# A nanobody against a Synergistaceae pterin diphosphokinase

The target was 2-amino-4-hydroxy-6-hydroxymethyldihydropteridine diphosphokinase, a folate synthesis enzyme, from a Synergistaceae bacterium.

Target sequence: MSKQIVTFALGSNLGNRLLYLDTALRSLQENGFDIKRKSRVWETAPWGKLNQPRFLNMCVIAETAIACKNMLSIIKAIECKIGRKETEKWGEREIDIDIIFVDDKIFENNNLSVPHKLVHERAFVLKPLAEIAPDMLHPQLNKTVKELLEALPEEKMEWIMKL

Starting nanobody: QVQLVESGGGLVQPRGSLRLSCAASGFTFSRAFMSWYRQAPGKEREMVSTIGRSGAKTNYSDSVKGRFTISRDNAKNTVYLHMNSLKPEDTAVYYCNALNIVGVPWGQGTQVTVSS

Modelled complex:
Amino acid sequence: MSKQIVTFALGSNLGNRLLYLDTALRSLQENGFDIKRKSRVWETAPWGKLNQPRFLNMCVIAETAIACKNMLSIIKAIECKIGRKETEKWGEREIDIDIIFVDDKIFENNNLSVPHKLVHERAFVLKPLAEIAPDMLHPQLNKTVKELLEALPEEKMEWIMKL
Amino acid sequence: QVQLVESGGGLVQPRGSLRLSCAASGFTFSRAFMSWYRQAPGKEREMVSTIGRSGAKTNYSDSVKGRFTISRDNAKNTVYLHMNSLKPEDTAVYYCNALNIVGVPWGQGTQVTVSS
């Protein structure tokens, strides 16, 4: 069983955002994802939407023996449990967990794309990921995370804050 | 070596004005999205304003919109913050940084104090 390196992006924009992020990290650990590195938490604003709740965003890098095809169902179960458990008054689920990279794999089906289709356009993923893995390579674009961040188009720049 | 040097702070009366400068070296300034941040005592650092590579696209926090203007001079590797109509709540240490450049350390900042 070879270990795989998986990169996750986590986000939360409603309720106790730090608690949701922390709960998601613990749930990943409990479900076969051995977190090796994690970024700081960044507060970000959606594209030009300063009057909406701001996201807290972070990235983590984990080791796992879980096959890529089986990762998504585990992630969706974690999201569902955290949402129902943390937001029952409004029925909201305020955690997003995205699979960004799995080693150098290129994989796509109806529900999952690895690498994530939009990672190269998302400052709120690239900035925290560059903090912990600037040299990580995007296998389709043949660019490092650092290169992707530094090349972001002006129209994709977001209001990004440090915590 | 990558370096950011903020200057132009000082003590000013309410409704006064100041112009901050941030001189950058050690990276390709013209490719950077630049930002100003501030940190009041006991508070977290918060973003004040951002400016795109050419200077054409700018964004401001609600607390400073209409009062502060960010600009840049790529020939001088410098980003500016023109602060008008200053209020006591603008009192903070002001810093610049680059949003899309890896490994840019914070500078010393420049203190802005607006008397109450």
């Amino acid at each position: 069983m070879s270990k795989q390196i998986v990169t996750f992006a986590l986000g939360s924009n409603l309720g106790n955002r730090l608690l949701y992020l922390d709960t998601a990290l613990r749930s990943l650990q409990e479900n076969g994802f051995d977190i090796k590195r994690k970024s700081r938490v960044w507060e970000t604003a959606p594209w030009g939407k300063l009057n909406q709740p701001r996201f807290l965003n972070m990235c983590v890098i984990a080791e796992t023996a879980i096959a890529c095809k089986n990762m998504l169902s585990i992630i969706k179960a974690i999201e569902c449990k955290i949402g129902r458990k943390e937001t029952e008054k409004w029925g909201e689920r305020e955690i997003d967990i995205d699979i960004i990279f799995v080693d150098d794999k290129i994989f796509e089906n109806n529900n999952l794309s690895v690498p994530h289709k939009l990672v190269h356009e998302r400052a709120f993923v690239l900035k925290p990921l560059a903090e912990i893995a600037p040299d990580m390579l995007h296998p389709q674009l043949n660019k490092t995370v650092k290169e992707l961040l530094e090349a972001l188009p002006e129209e994709k720049m977001e209001w990004i804050m440090k915590l | 070596q990558v370096q950011l040097v903020e200057s132009g702070g000082g003590l000013v009366q309410p409704r006064g004005s100041l112009r901050l400068s941030c001189a950058a070296s050690g990276f390709t300034f013209s490719r950077a999205f630049m930002s100003w941040y501030r940190q009041a005592p006991g508070k977290e650092r918060e973003m004040v304003s951002t400016i795109g590579r050419s200077g054409a696209k700018t964004n401001y926090s609600d607390s400073v919109k209409g009062r502060f203007t960010i600009s840049r001079d790529n020939a001088k590797n410098t980003v500016y913050l023109h602060m008008n109509s200053l209020k006591p709540e603008d009192t903070a240490v002001y810093y610049c940084n680059a949003l899309n450049i890896v490994g840019v350390p914070w500078g010393q900042g420049t203190q802005v104090t607006v008397s109450s």

The site lay mostly near the target's C-terminus, where helical residues between K146 and E155 led into a strand at W159 to M161, with K127 and a loop around W47 alongside. Numbering is sequential along each chain, with no antibody scheme applied. All structures and changes in binding came from a computational model, and none was measured.

## The CDR2 loop

Trial 1 made the change K57Y in the starting nanobody, which served as the baseline and had no reliable docking position, so the lysine had no assignable partners. The tyrosine was expected to hurt. The variant could not be placed either, leaving the verdict tentative and unexplained.

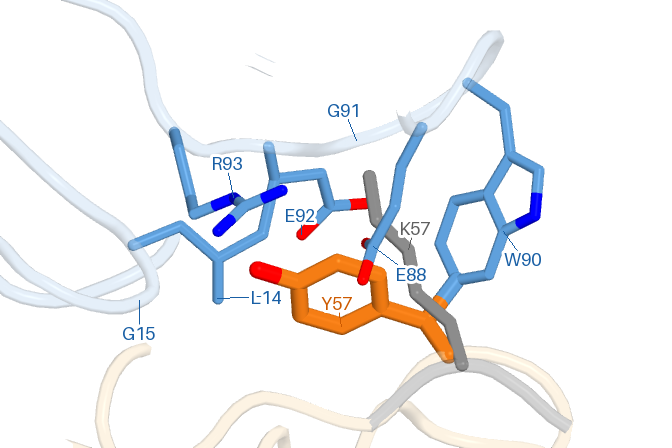
K57Y, with the old binder overlaid on the new pose, shows the old side chain in gray, the new in orange and target residues including E88, W90 and R93 in blue. Dashes in these pictures mark polar contacts in a single prediction; the text counts only contacts that most of the models share.

Trial 2, G52Q, put a long amide side chain on a glycine whose contacts were equally unknown. Predicted affinity decreased, with the same doubt about placement. Glycine permits tight turns and takes little room, and either property may have mattered.

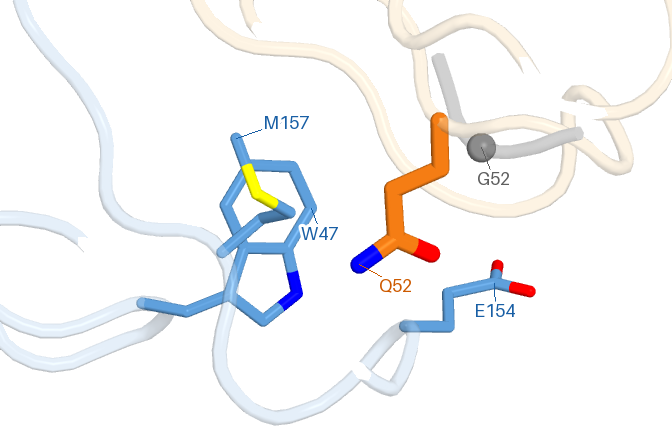
G52Q is shown with target W47, E154 and M157.

In trial 3, I51F enlarged a hydrophobic residue with no established target contact. The variant was expected to be a weaker binder, although it too lacked a trustworthy pose. This position usually points into a nanobody's core, where a ring might fit poorly.

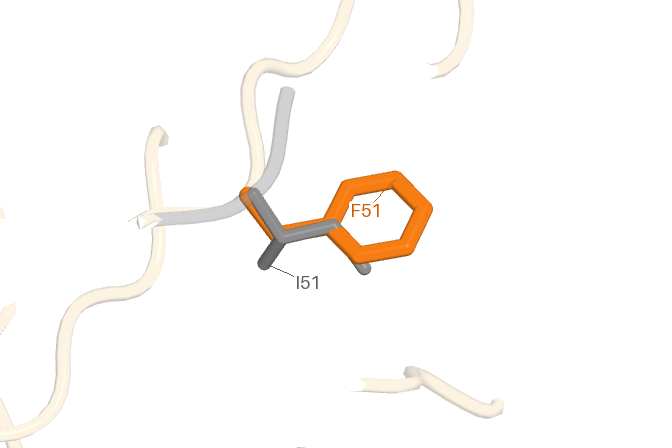
I51F is shown with the old binder overlaid on the new pose and no target residue close enough to draw.

## The base of CDR3

Trial 4 trimmed an asparagine, also without known partners, by N100A. This was predicted to diminish binding. The docking remained too uncertain to say what the amide had offered, and the starting design stayed the baseline.

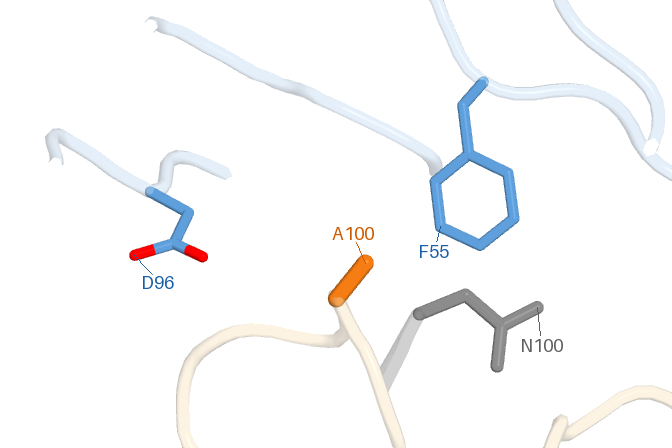
N100A is shown with target F55 and D96, the old binder overlaid on the new pose.

Next door, trial 5 tried L99N, replacing a leucine that had no defined contacts with a polar residue of similar size. The change was expected to enhance affinity and was carried forward. A credible pose now emerged, with the backbone of N99 hydrogen-bonded to target K127. A short polar group probably suited this charged neighbourhood better than leucine had.

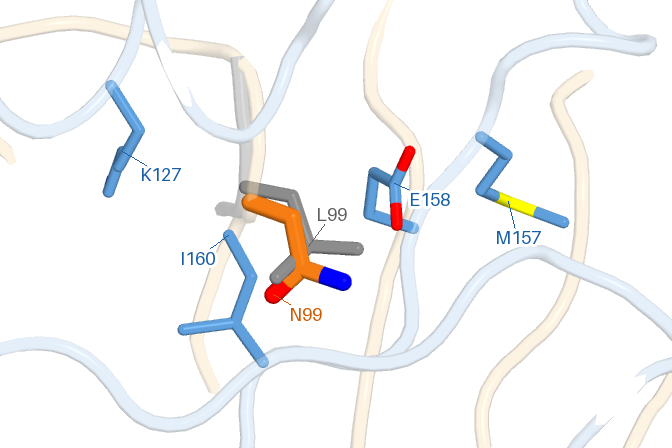
L99N is shown with target K127, M157, E158 and I160.

Trial 6, N99D, added negative charge to the residue holding that backbone bond. Predicted affinity increased, and this variant became the baseline. D99 kept the same bond to target K127. No salt bridge appeared, so the gain may have reflected a looser attraction between the carboxylate and the lysine.

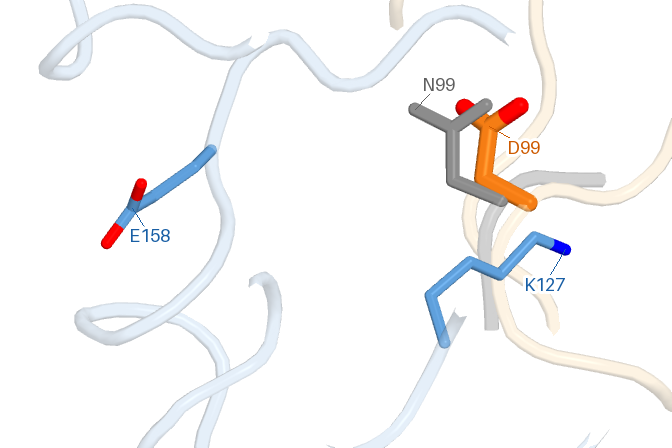
N99D is shown with target K127 and E158.

## The loops facing target K146 to E154

Trial 7 made R53S in CDR2, where the arginine hydrogen-bonded to the backbone of target E150 and L152. The variant was expected to be a much weaker binder than the baseline. It lost its defined pose, presumably because serine was too short to reach those backbone carbonyls and brought no positive charge to an acidic surface.

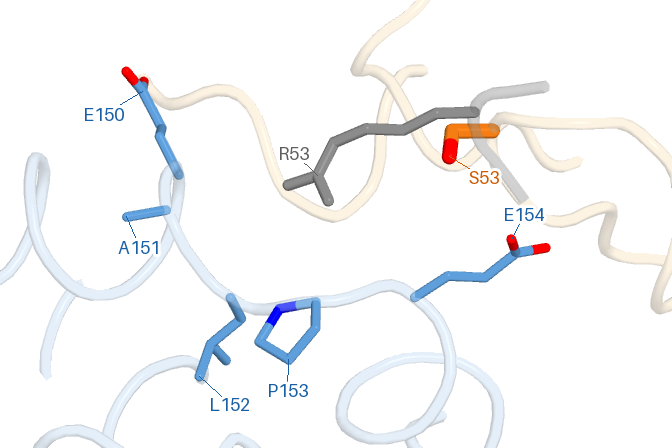
R53S is shown with target E150 through E154.

Binder K57 lay against target W47 and E154 and hydrogen-bonded to the E154 backbone. Trial 8 removed its side chain with K57G, and predicted affinity decreased sharply. No dependable pose remained. Lysine had probably served twice, offering a hydrocarbon stem for packing and an amine for bonding, a combination that neither glycine nor the earlier tyrosine supplied.

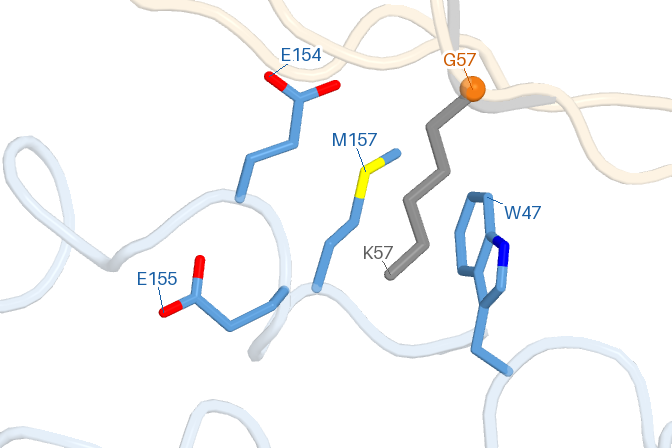
K57G is overlaid on the earlier design's pose, with target W47, E154, E155 and M157.

Trial 9 returned to CDR3 with N100D. The asparagine rested on target L149 and hydrogen-bonded to the backbone of E150. Aspartate here was expected to hurt badly, and the binder could no longer be placed with confidence. An amide can donate a hydrogen bond to a carbonyl, whereas a carboxylate cannot and may also have been repelled by E150. Alanine, tried earlier, likewise had no side-chain donor.

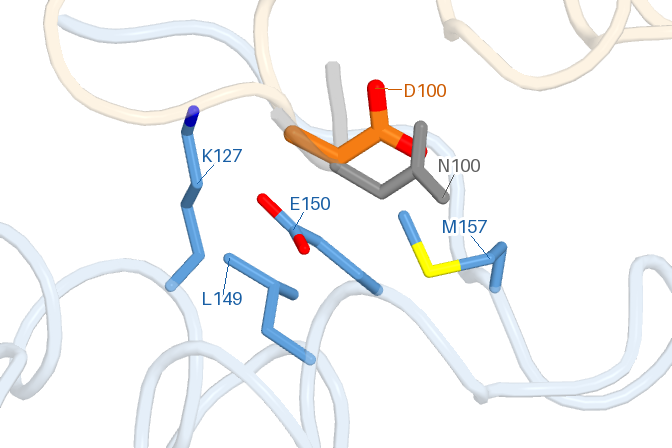
N100D is shown with target K127, L149, E150 and M157.

Trial 10, R53K, exchanged one long cation for another at the contact with the backbone of target E150 and L152. Predicted affinity was essentially unchanged, so the baseline kept arginine. Lysine preserved those bonds, and binder S54 gained hydrogen bonds to target E154 through its backbone and side chain. In this setting, length and a charged donor seemed sufficient.

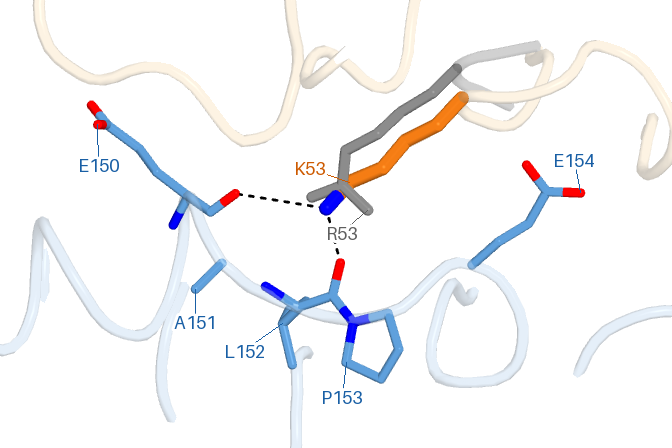
R53K is shown with target E150 through E154.

In the baseline, binder S54 only grazed target E154. Trial 11 lengthened it with S54M, which was predicted to diminish binding greatly. Methionine made the same glancing contact, so the contacts did not explain the loss, though a greasy side chain beside glutamate may have been unwelcome.

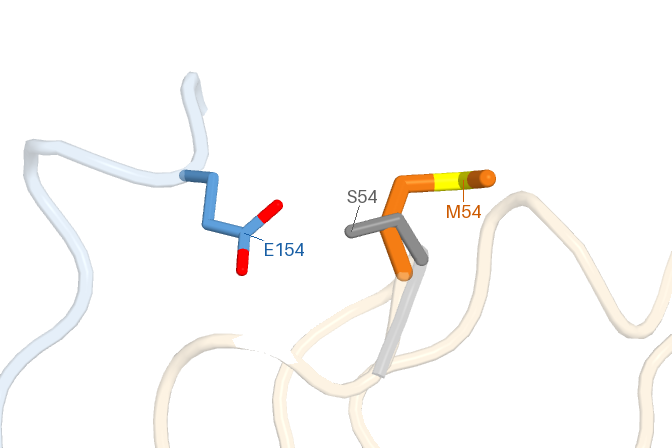
S54M is shown with target E154.

Trial 12 introduced V102K where the CDR3 valine leaned on target K146. The change was expected to reduce affinity severely, and the pose became uncertain. Valine could sit against the hydrocarbon part of that lysine, while a second lysine probably brought like charges together.

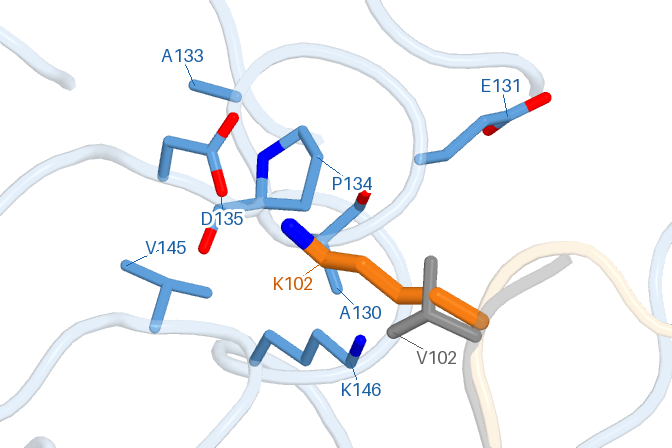
V102K is overlaid on the earlier design's pose, with target residues including A130, E131, D135 and K146.

## CDR1 and the neighbouring loops

Trial 13 made F33L in CDR1, where the phenylalanine packed against target L152, E154 and M157. The variant was expected to be a stronger binder and took over as the baseline. Leucine retained E154 and M157 but let go of L152. Elsewhere, binder M47 gained packing on target W47 and a backbone hydrogen bond to target W159, and the backbone of binder R53 bonded to target E154. Binder T50 lost contact with target M157, as did binder S61 with target W159. The smaller side chain apparently let the whole face settle differently.

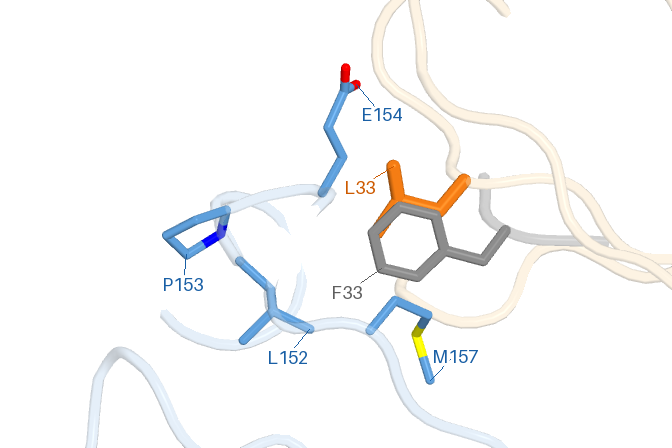
F33L is shown with target L152, P153, E154 and M157.

Trial 14 tested R53K on this baseline, in which the arginine bonded to the backbone of target E150 and L152 and, through its own backbone, to E154. Predicted affinity decreased steeply, and no convincing pose was found. Only F33L distinguished this variant from that of trial 10, so tolerance of lysine depended on position 33. Perhaps the resettled interface needed arginine's longer reach and broader set of donors.

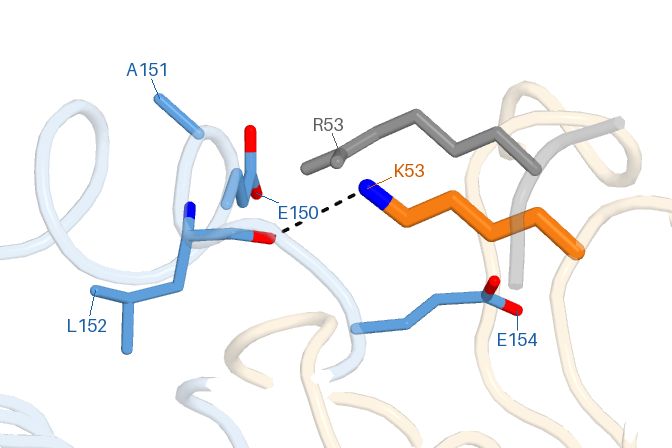
R53K is shown with target E150, A151, L152 and E154.

Trial 15, I101K, placed a positive charge where the CDR3 isoleucine touched target E150. It was expected to make little difference to binding, and isoleucine stayed. The lysine kept the packing and added a salt bridge to E150. Such a pair can gain about as much as it costs to strip water from both charges, which may explain the tie.

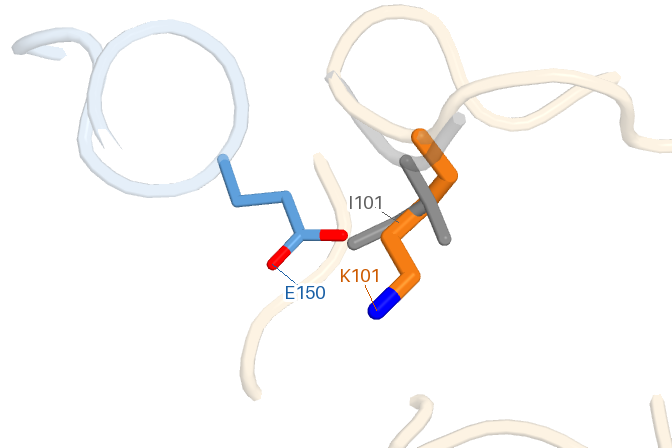
I101K is shown with target E150.

By trial 16, binder D99 packed against target M157 as well as bonding through its backbone to K127. D99M was expected to hurt considerably, and it left the docking unresolved. Although methionine might have seemed a natural partner for M157, the series of leucine, asparagine, aspartate and methionine suggested that this position preferred something short and polar, ideally acidic.

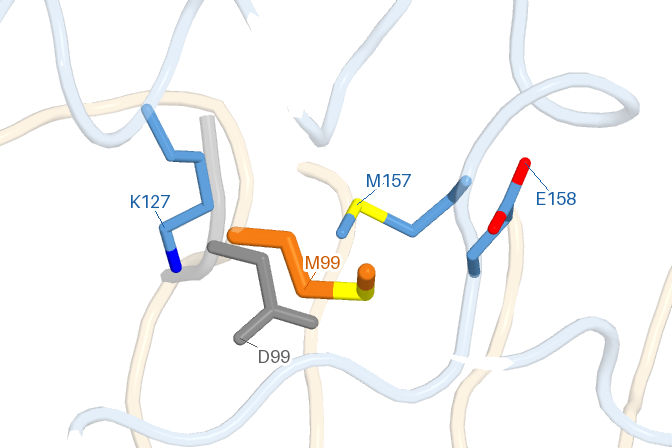
D99M is overlaid on the earlier design's pose, with target K127, M157 and E158.

Trial 17 made G52P at a CDR2 glycine that just brushed target E154. The variant was expected to be a far weaker binder and had no secure pose. So slight a contact could hardly account for that. As with glutamine earlier, added bulk or lost backbone freedom may have disturbed the loop presenting R53.

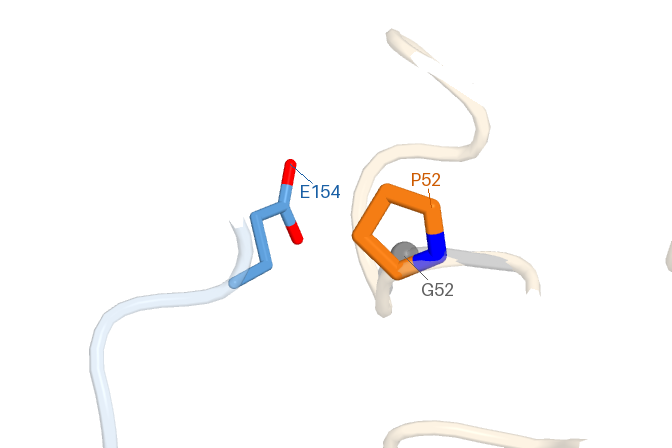
G52P is overlaid on the earlier design's pose, with target E154.

## The assembled interface

The best design was the trial 13 variant, carrying F33L + L99D, the latter reached through asparagine. It was expected to be a much stronger binder than the start, with a moderately confident interface.

Its sequence: QVQLVESGGGLVQPRGSLRLSCAASGFTFSRALMSWYRQAPGKEREMVSTIGRSGAKTNYSDSVKGRFTISRDNAKNTVYLHMNSLKPEDTAVYYCNADNIVGVPWGQGTQVTVSS

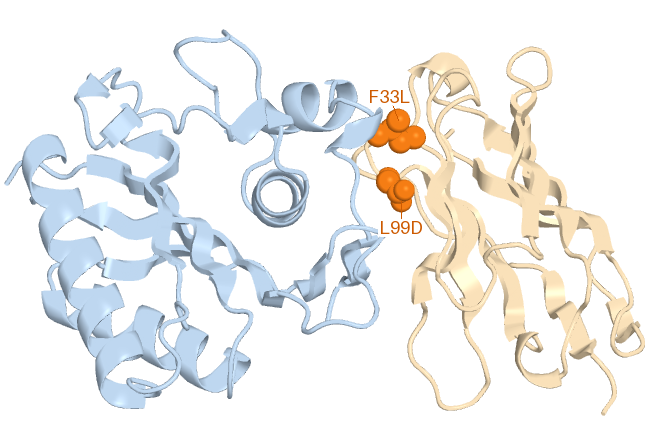
The final complex shows the target in pale blue, the binder in pale orange and the side chains that differ from the start as orange spheres.

The predictions favored a binder that offered hydrogen-bond donors to the target's exposed backbone around E150 and L152. Arginine at 53 and asparagine at 100 filled that role, with lysine at 53 acceptable only alongside F33. They also favored aspartate at 99 beside target K127, leucine at 33 against target E154 and M157, lysine at 57 along target E154, and valine at 102 on target K146. Position 101 accepted isoleucine or lysine.

The framework extended the modelled interface, though none of these residues was varied: binder Y37 and R45 packed on target M161, binder M47 on target W47 and W159, and binder D62 hydrogen-bonded to target N51. From CDR2, T50 and N59 also met target W47.

The predictions argued against replacing the glycine at 52, shortening 53 or 57, putting long hydrophobic side chains at 54 or 99, and setting like charges together, whether aspartate at 100 near target E150 or lysine at 102 near target K146.